A binder at this site had to cover aromatic rings and a proline while satisfying the charged and polar groups among them, which are costly to pull out of water without a partner. The target was a thioredoxin domain-containing protein from Candidatus Lokiarchaeota archaeon, and the binder was a nanobody.

Target sequence: MDLVWKDINSSTMDLSDYANYVLKKEELKKNYDEYKPNNKMLKNLETMLLENNEKLLIFAMGAEWCHDCSEKLPKMLKIVQDLKNELIDFRVLYGIKTNPFHKENEPLWHKQHSPPEATNPKFDLQKIPTIYIFNKDGKYIDRIVESPTHPSLEEDLYHILKKYLKKAN

Starting binder: QVQLVESGGGLVQAGGSLRLSCAASGIISSKYFMGWYRQAPGKERELVAGIFLFDDDTYYADSVKGRFTISRDNAKNTVYLQMNSLKPEDTAVYYCAAYIQEYRASTYWGQGTQVTVSS

Backbone model:
């Protein structure tokens, strides 16, 4: 994908904005409170980022109506908060709506009432939540679509970063 | 599962006003878009106005902007359509609809209420 961090034009919730948002929403707060990130994976992530002089820029797209978003994105918040040394810049964009009039060959997302990133081909948004991962220079690395493929989001991040750093060397 | 009952239709002179009501029963959550569709004889059903329940964002077809206003009762599962400055081309059966925000969502329909605007 030819996606870069600068392609994000909408106002986003940063880490503190999203933390405040989560605390005000019962379902989000429950999912945040109950989650215990895998400390081994967090330490592995921290070590890899520090040893390689790397940071991640993470952009998540979702919606309030989306159950997977309400489950997964508060967990990502907790992962980022538990990771020390400001190694991740985390941004969340909500407000995606489905189009009641969409046809099979048209985007599911409502162009007029969703953030423009939702229908921008560079983001190739197919499902939500989608978590886009960029290197410190704002170059796209990979994404997590809907759910992690490993047992947790932090393990998915670990494997994505490991693969990226191996390829970069 | 969701039942929708429209009311408020009728006969009105051009330039007049009507207020449609849609009462929803069953399980309605903030995930719904609720709206009004209309169908004139020989035409396809078209979305006229609607509201996304999780943020109150509204939609209006170009043909009704500035004349129609959608609103809802926060205490009830009821949506209203205030129709002002009615024209003969507004003559149609008006249907309340509820559409859940999901990948494979279906639409629940009311029975319809006739609006007739005479010249």
């Amino acid at each position: 994908m030819d996606l870069v961090w600068k392609d994000i034009n909408s106002s986003t919730m940063d880490l503190s904005d999203y933390a405040n948002y989560v605390l005000k929403k019962e379902e989000l707060k429950k999912n945040y409170d109950e989650y215990k990130p895998n400390n081994k994976m967090l330490k592995n992530l921290e070590t890899m980022l520090l040893e390689n002089n790397e940071k991640l820029l993470i952009f998540a797209m979702g919606a309030e109506w989306c159950h997977d978003c309400s489950e997964k994105l508060p967990k990502m918040l907790k992962i980022v908060q538990d990771l020390k040394n400001e190694l991740i810049d985390f941004r969340v964009l909500y407000g995606i709506k489905t189009n009641p009039f969409h046809k099979e060959n048209e985007p599911l997302w409502h162009k007029q009432h969703s953030p423009p990133e939702a229908t921008n081909p560079k983001f190739d948004l197919q499902k939500i939540p989608t978590i886009y991962i960029f290197n410190k220079d704002g170059k796209y690395i990979d994404r997590i679509v809907e759910s992690p493929t490993h047992p947790s989001l932090e393990e998915d991040l670990y494997h994505i970063l490991k693969k990226y750093l191996k390829k970069a060397n | 599962q969701v039942q929708l009952v429209e009311s408020g239709g009728g006969l009105v002179q051009a330039g007049g006003s009507l207020r449609l009501s849609c009462a929803a029963s069953g399980i309605i959550s903030s995930k719904y878009f609720m709206g009004w569709y209309r169908q004139a004889p020989g035409k396809e059903r078209e979305l006229v106005a609607g509201i996304f329940l999780f943020d109150d964002d509204t939609y209006y077809a170009d043909s009704v902007k500035g004349r129609f206003t959608i609103s809802r009762d926060n205490a009830k599962n009821t949506v209203y359509l205030q129709m002002n400055s009615l024209k003969p081309e507004d003559t149609a059966v008006y249907y309340c609809a509820a559409y859940i925000q999901e990948y494979r969502a279906s639409t629940y329909w009311g029975q319809g209420t006739q609006v007739t605007v005479s010249s």

All structures, and all effects judged from their interfaces, were computed rather than measured. Numbering ran sequentially along each chain, without an antibody scheme. Each mutant was made from, and compared with, the best binder so far, called the reference.

## Mutant 1: position 103

The first mutant had glutamine in place of Tyr103, a CDR3 residue that lay against target Leu108, Trp109 and Lys127 and hydrogen-bonded to the backbone of target Ile128. The mutation was predicted to be harmful. No reliable binding geometry emerged, leaving the cause uncertain.

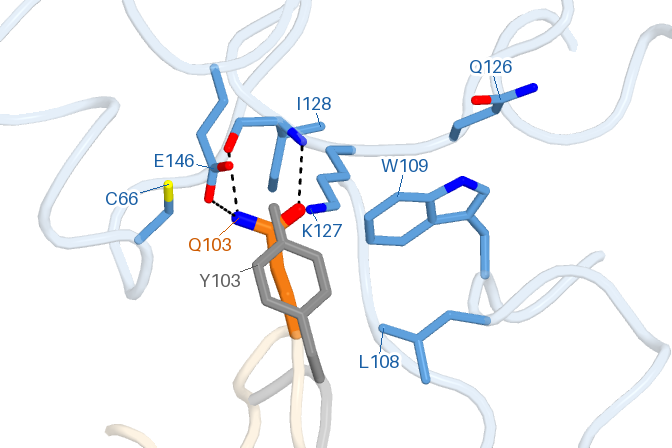
Glutamine (orange) in place of Tyr103 (gray), with target residues including Leu108, Trp109, Lys127 and Ile128 in blue. These views use one predicted model apiece and draw its polar contacts as dashes; the text follows the consensus of the predictions, so the two can differ.

## Mutant 2: positions 33 and 55

Methionine in place of Phe33 accompanied glutamate in place of Asp55. Phe33, in CDR1, had no stable contact, while Asp55, in CDR2, formed a salt bridge with target Lys97. The pair was predicted to be harmful. The binder could not be placed confidently, and neither mutation could be blamed alone.

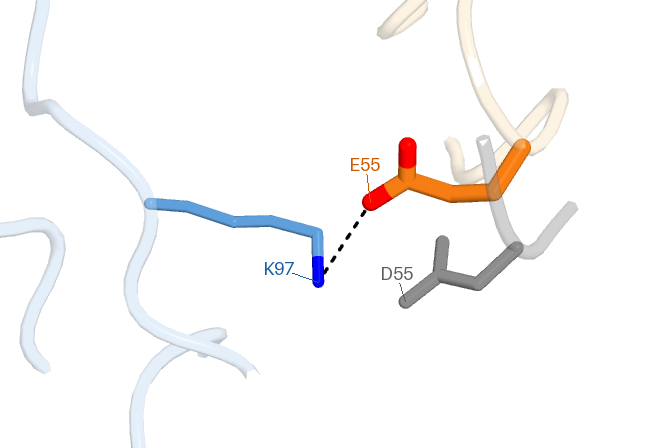
Glutamate in place of Asp55, with target Lys97.

## Mutant 3: position 55

Glutamine in place of Asp55 put a neutral amide where an acid had paired with target Lys97. This was predicted to be harmful. Lost charge attraction was a plausible cause, although the modelled complex was unreliable.

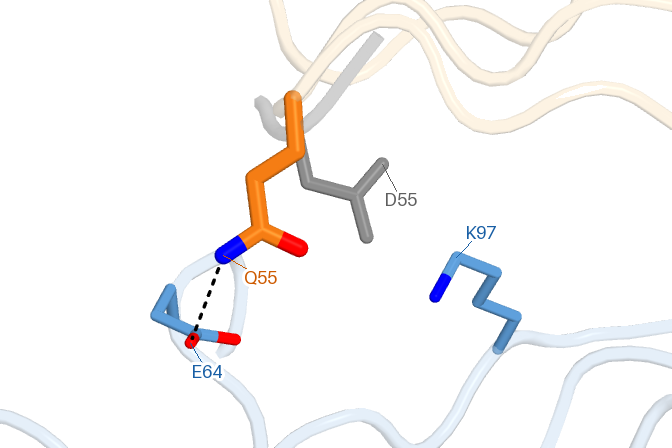
Glutamine in place of Asp55, with target Glu64 and Lys97.

## Mutant 4: positions 31 and 101

This mutant combined arginine in place of Lys31 (CDR1) with glutamate in place of Gln101 (CDR3). Both old residues touched target Trp65, and Gln101 also hydrogen-bonded to target Thr98. Predicted to be harmless but no improvement, the pair was not kept. Its geometry was uncertain, and opposing effects might have cancelled.

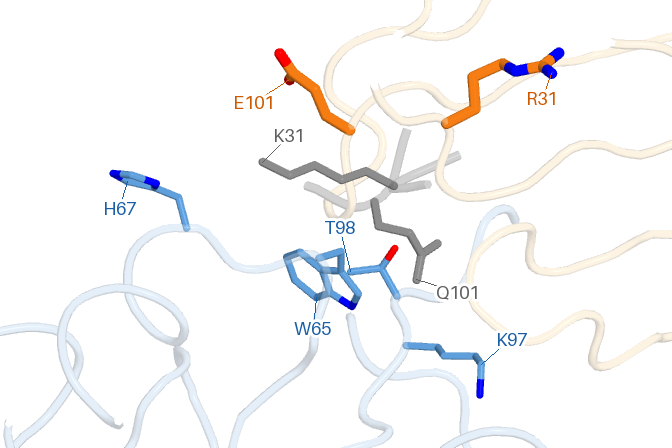
Arginine in place of Lys31 and glutamate in place of Gln101, overlaid on the reference, with target Trp65 and Thr98.

## Mutant 5: positions 55 and 99

Threonine in place of Asp55 came with histidine in place of Tyr99. The aspartate had paired with target Lys97, and the CDR3 tyrosine had touched target Pro100 and hydrogen-bonded to target Thr98. The prediction was that they were harmful together. No dependable structure resulted, but the missing charge may again have contributed.

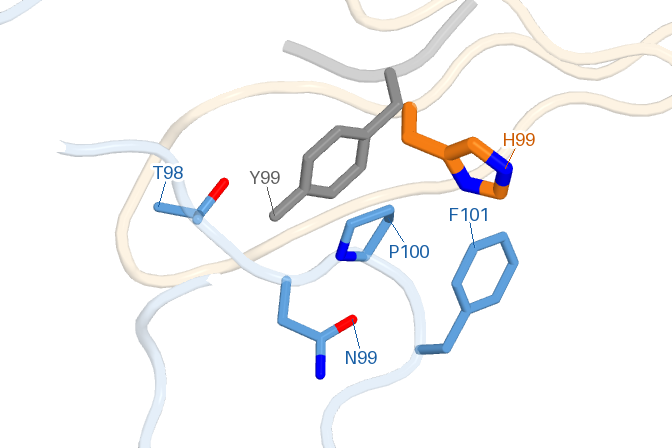
Histidine in place of Tyr99, with target Thr98 and Pro100.

## Mutant 6: position 57

Isoleucine was put in place of Asp57, a CDR2 residue that salt-bridged target Lys97 and both touched and hydrogen-bonded to target His113. The mutation was predicted to be helpful, and this mutant became the reference. Ile57 rested against His113 and the binder shifted, its Lys31 reaching target Glu27 and its Leu47 reaching target Pro100, while its Tyr37 left target Phe101. Nonpolar packing and the new salt bridge apparently outweighed the losses.

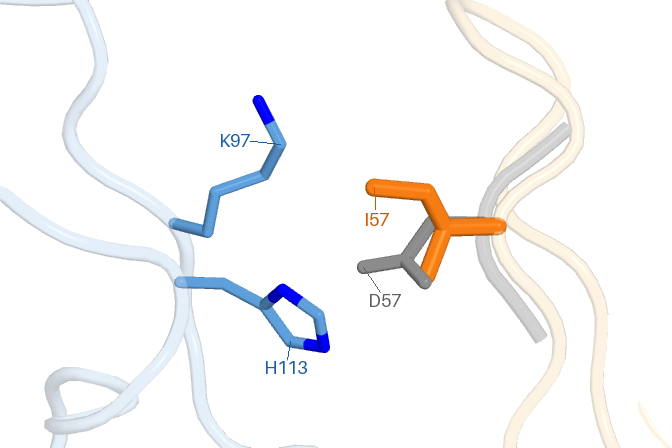
Isoleucine in place of Asp57, with the old binder superimposed and target Lys97 and His113 shown.

## Mutant 7: positions 52 and 106

Alanine in place of Phe52 was paired with proline in place of Ser106. The CDR2 phenylalanine had touched target Trp65 and Lys97, whereas the CDR3 serine had no consistent partner. Predicted to be helpful, both were carried forward. Neither new residue held a contact, but binder Glu102 now met target His67, and binder Arg104 met target Leu108. Reduced bulk or a stiffer backbone may have resettled CDR3.

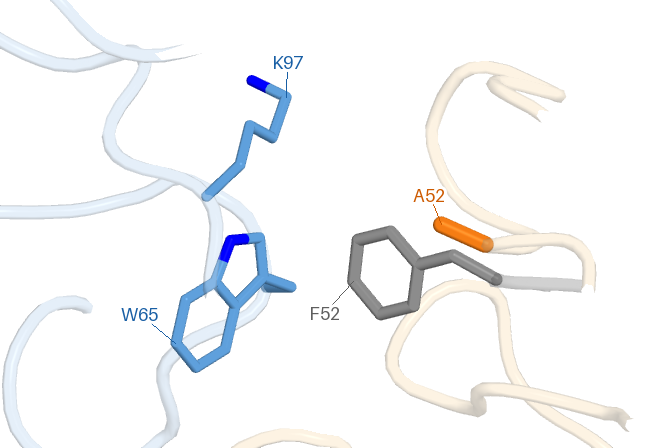
Alanine in place of Phe52, with target Trp65 and Lys97.

## Mutant 8: position 104

Leucine in place of Arg104 changed a CDR3 residue lying against target Thr98 and Leu108. It was predicted to be very harmful. No trustworthy complex showed why, but branched leucine may have lacked arginine's reach or charge.

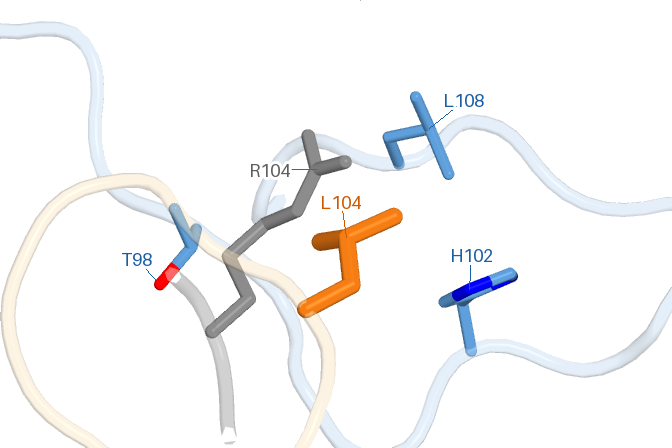
Leucine in place of Arg104, with target Thr98, His102 and Leu108.

## Mutant 9: positions 31 and 104

Arginine in place of Lys31 accompanied proline in place of Arg104. Lys31 now salt-bridged target Glu27, touched target Trp65, and hydrogen-bonded to the target's Ser70 and Glu64 backbone. Arg104 touched target Thr98 and Leu108. The combination was predicted to be severely harmful. Its placement was uncertain, and either a crowded polar site or a distorted loop could have been responsible.

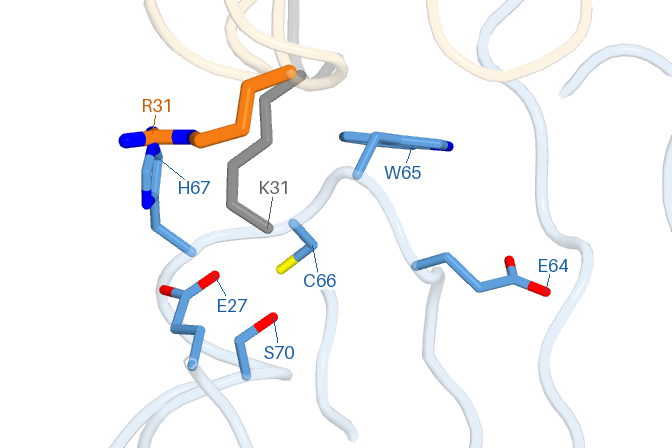
Arginine in place of Lys31, overlaid on the reference, with target Glu27, Glu64, Trp65 and Ser70.

## Mutant 10: position 31

Isoleucine in place of Lys31 changed only the partner of target Glu27, Glu64, Trp65 and Ser70. The predicted effect was harmful. Ile31 made no lasting contact, and the binder shifted, bringing its Tyr32 onto target Trp65. The likely reason was that a hydrocarbon side chain could replace neither the salt bridge nor the hydrogen bonds.

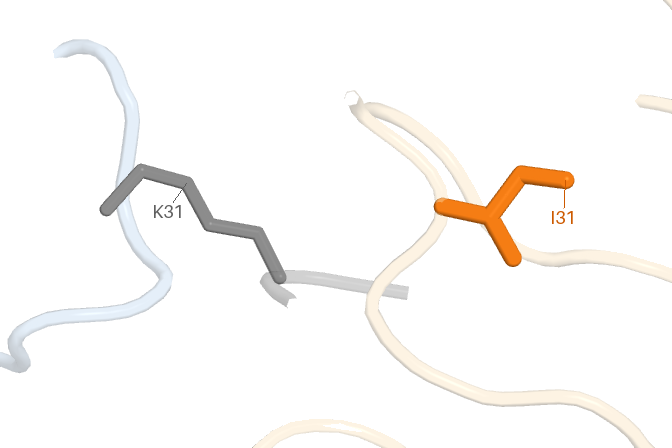
Isoleucine in place of Lys31, with the old binder superimposed and no target residue near enough to draw.

## Mutant 11: position 101

Glutamate in place of Gln101, which touched target Trp65, now appeared alone. It was predicted to be very helpful and entered the reference. Glu101 lay against target Trp65 and His67 and hydrogen-bonded to the latter's backbone. Binder Glu102 left target His67 and the like-charged Asp68 and paired with target Lys97. A good acceptor for a backbone NH, together with better charge pairing, probably explained the gain. In mutant 4, Arg31 or the earlier background may have masked it.

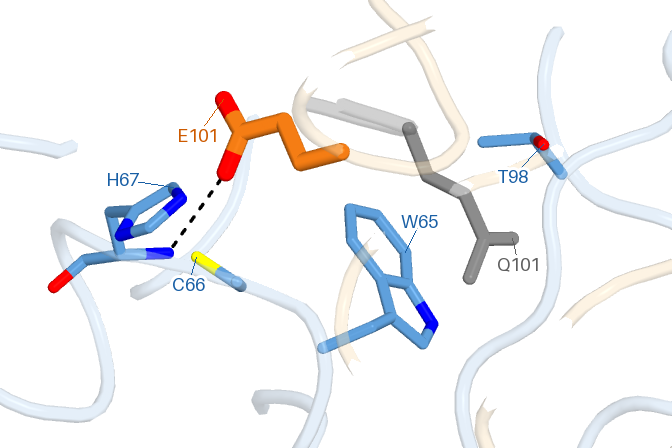
Glutamate in place of Gln101, with target Trp65, His67 and Thr98.

## Mutant 12: position 59

Glutamate was put in place of Tyr59, whose CDR2 ring contacted target Pro100, His110 and His113. This was predicted to be strongly harmful. Glu59 still touched Pro100 and hydrogen-bonded to His110 but lost His113, suggesting that these target rings favored a broad aromatic partner.

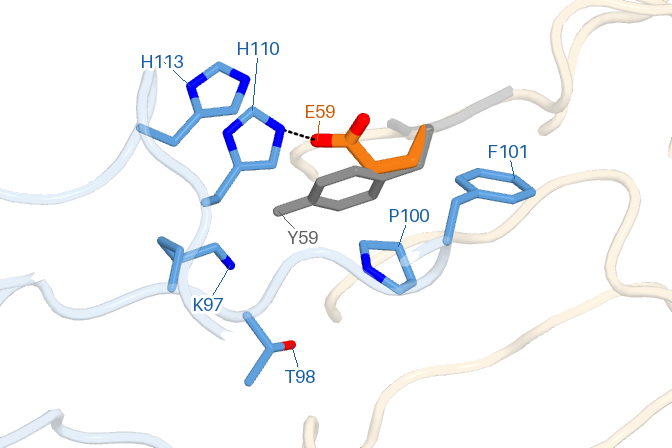
Glutamate in place of Tyr59, with target Pro100, His110 and His113.

## Mutant 13: position 103

Aspartate stood in place of Tyr103, which by now touched target Trp65, Thr98 and Leu108 and hydrogen-bonded to target Glu146. The mutation was predicted to be harmful. Asp103 found no steady partner, and binder Glu101 lost its bond to the target's His67 backbone. A third consecutive acid may have rearranged the loop unfavorably.

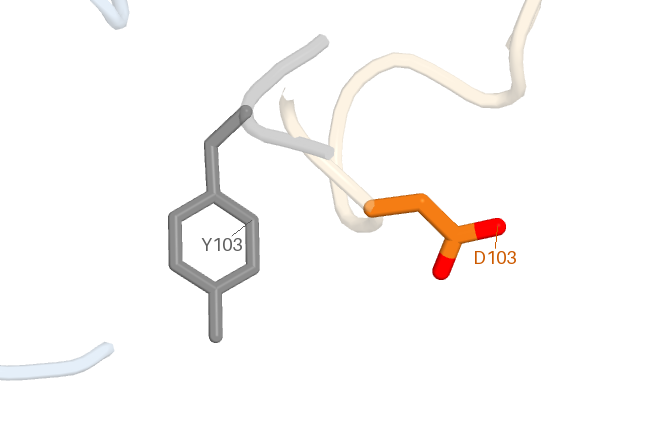
Aspartate in place of Tyr103, with the old binder superimposed and no target residue near enough to draw.

## Mutant 14: position 33

Isoleucine in place of Phe33 exchanged a ring, now resting on target Pro100, for a branched chain. The exchange was predicted to be very harmful. Ile33 lost that contact, and binder Lys31 lost its hydrogen bonds to target Glu64 and Ser70. The ring probably helped position CDR1.

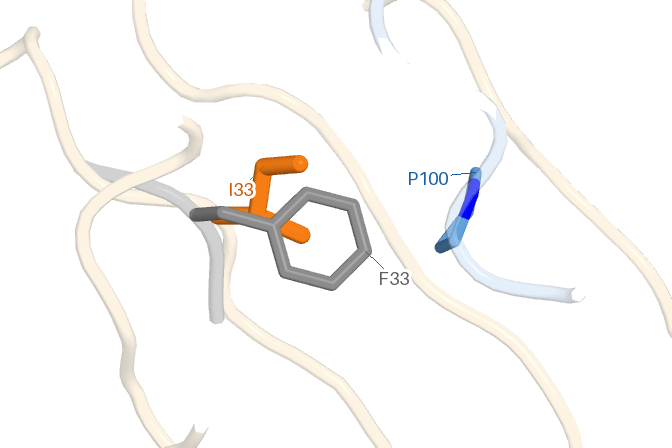
Isoleucine in place of Phe33, with target Pro100.

## Mutant 15: positions 101 and 103

Methionine in place of Glu101 came with tryptophan in place of Tyr103. The glutamate had engaged target Trp65 and His67, and the tyrosine target Trp65, Thr98, Leu108 and Glu146. Together they were predicted to be highly harmful. With no credible complex, the lost carboxylate and the added bulk both remained possible causes.

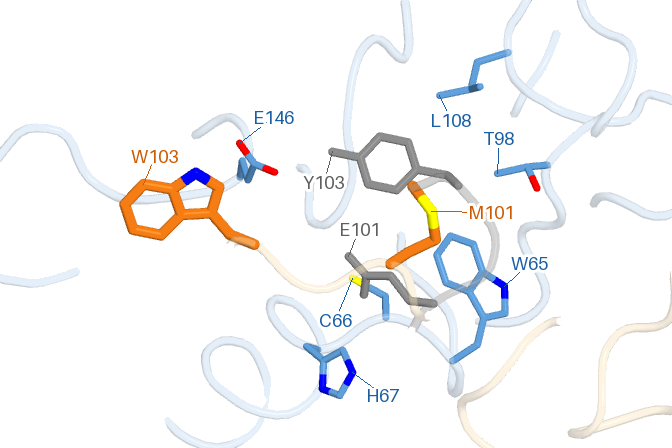
Methionine in place of Glu101 and tryptophan in place of Tyr103, overlaid on the reference, with target Trp65, His67 and Leu108.

## Mutant 16: position 103

Glycine in place of Tyr103 removed the side chain that met target Trp65, Thr98, Leu108 and Glu146. This was predicted to be helpful and was retained. The Gly103 backbone hydrogen-bonded to target Thr98, although binder Arg104 lost a salt bridge with target Asp68. Glycine may have allowed a backbone shape less accessible to tyrosine, glutamine or aspartate.

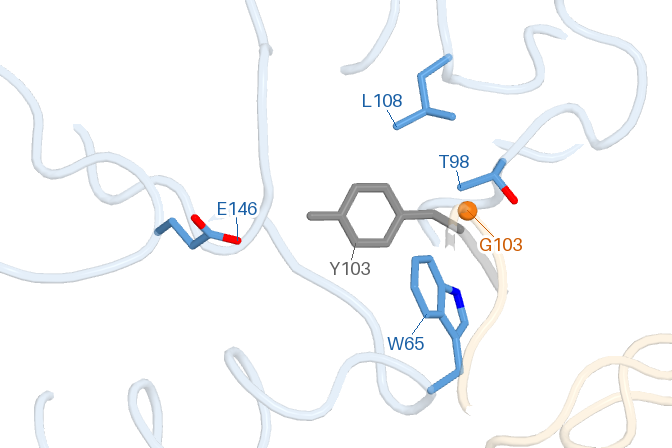
Glycine in place of Tyr103, with target Trp65, Thr98, Leu108 and Glu146.

## Mutant 17: positions 54 and 55

Glutamate in place of Phe54 and glutamine in place of Asp55 altered the CDR2 partners of target Glu64 and Lys97, respectively. The pair was predicted to be very harmful. The structure was uncertain, but repulsion from Glu64 could have compounded the lost salt bridge.

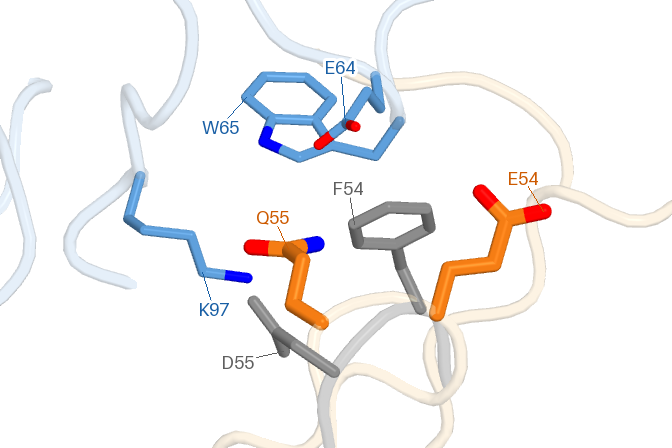
Glutamate in place of Phe54 and glutamine in place of Asp55, overlaid on the reference, with target Glu64 and Lys97.

## Mutant 18: positions 31 and 59

Arginine in place of Lys31 accompanied serine in place of Tyr59. The lysine had engaged target Glu27, Glu64, Trp65, His67 and Ser70, and the tyrosine target Pro100, His110 and His113. Their predicted effect was severely harmful. Arg31 preserved most contacts, whereas Ser59 touched target Pro100 and Phe101 but neither histidine. Mutant 12 made the missing ring the likelier cause, though it was not isolated here.

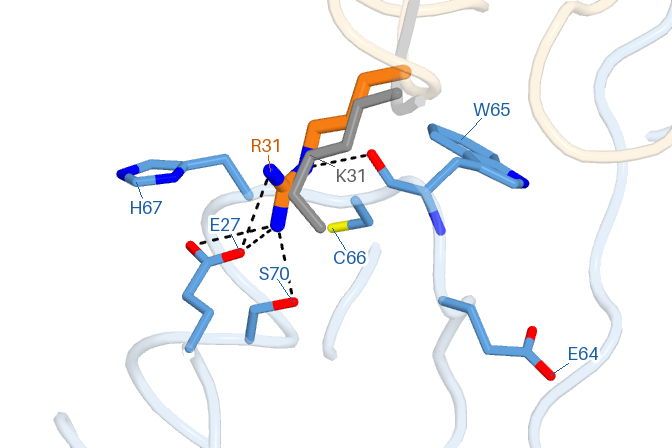
Arginine in place of Lys31, with target Glu27, Trp65, His67 and Ser70.

## What the predictions favored

Mutant 16 was the best design, predicted to be far better than the start. It carried Ala52, Ile57, Glu101, Gly103 and Pro106.

Final binder: QVQLVESGGGLVQAGGSLRLSCAASGIISSKYFMGWYRQAPGKERELVAGIALFDDITYYADSVKGRFTISRDNAKNTVYLQMNSLKPEDTAVYYCAAYIEEGRAPTYWGQGTQVTVSS

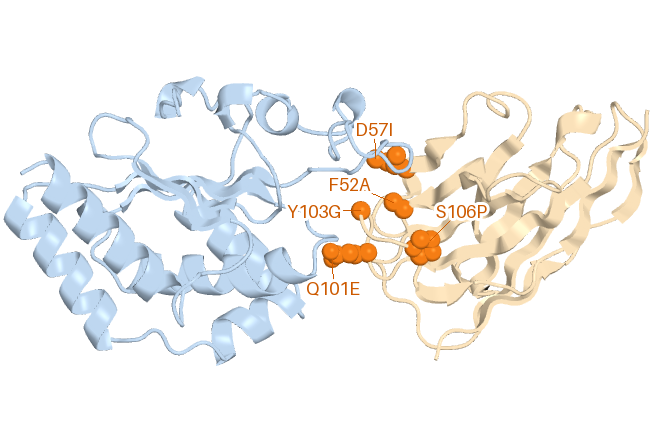
The final complex, with the target pale blue, the binder pale orange and the changed side chains as orange spheres.

The predictions favored well-placed charges on the binder: Lys31 at target Glu27, Asp55 and Glu102 at target Lys97, and Glu101 at the target's His67 backbone. They also favored aromatic rings at binder positions 33 and 59 against target Pro100, nonpolar Ile57 against target His113, and glycine at 103 with its backbone against target Thr98. Binder Ala52 and Pro106 were supported only as a pair.

The binder changes to avoid were neutralizing position 31 or 55, removing the ring at 33 or 59, and putting aspartate or glutamine at 103 or leucine at 104.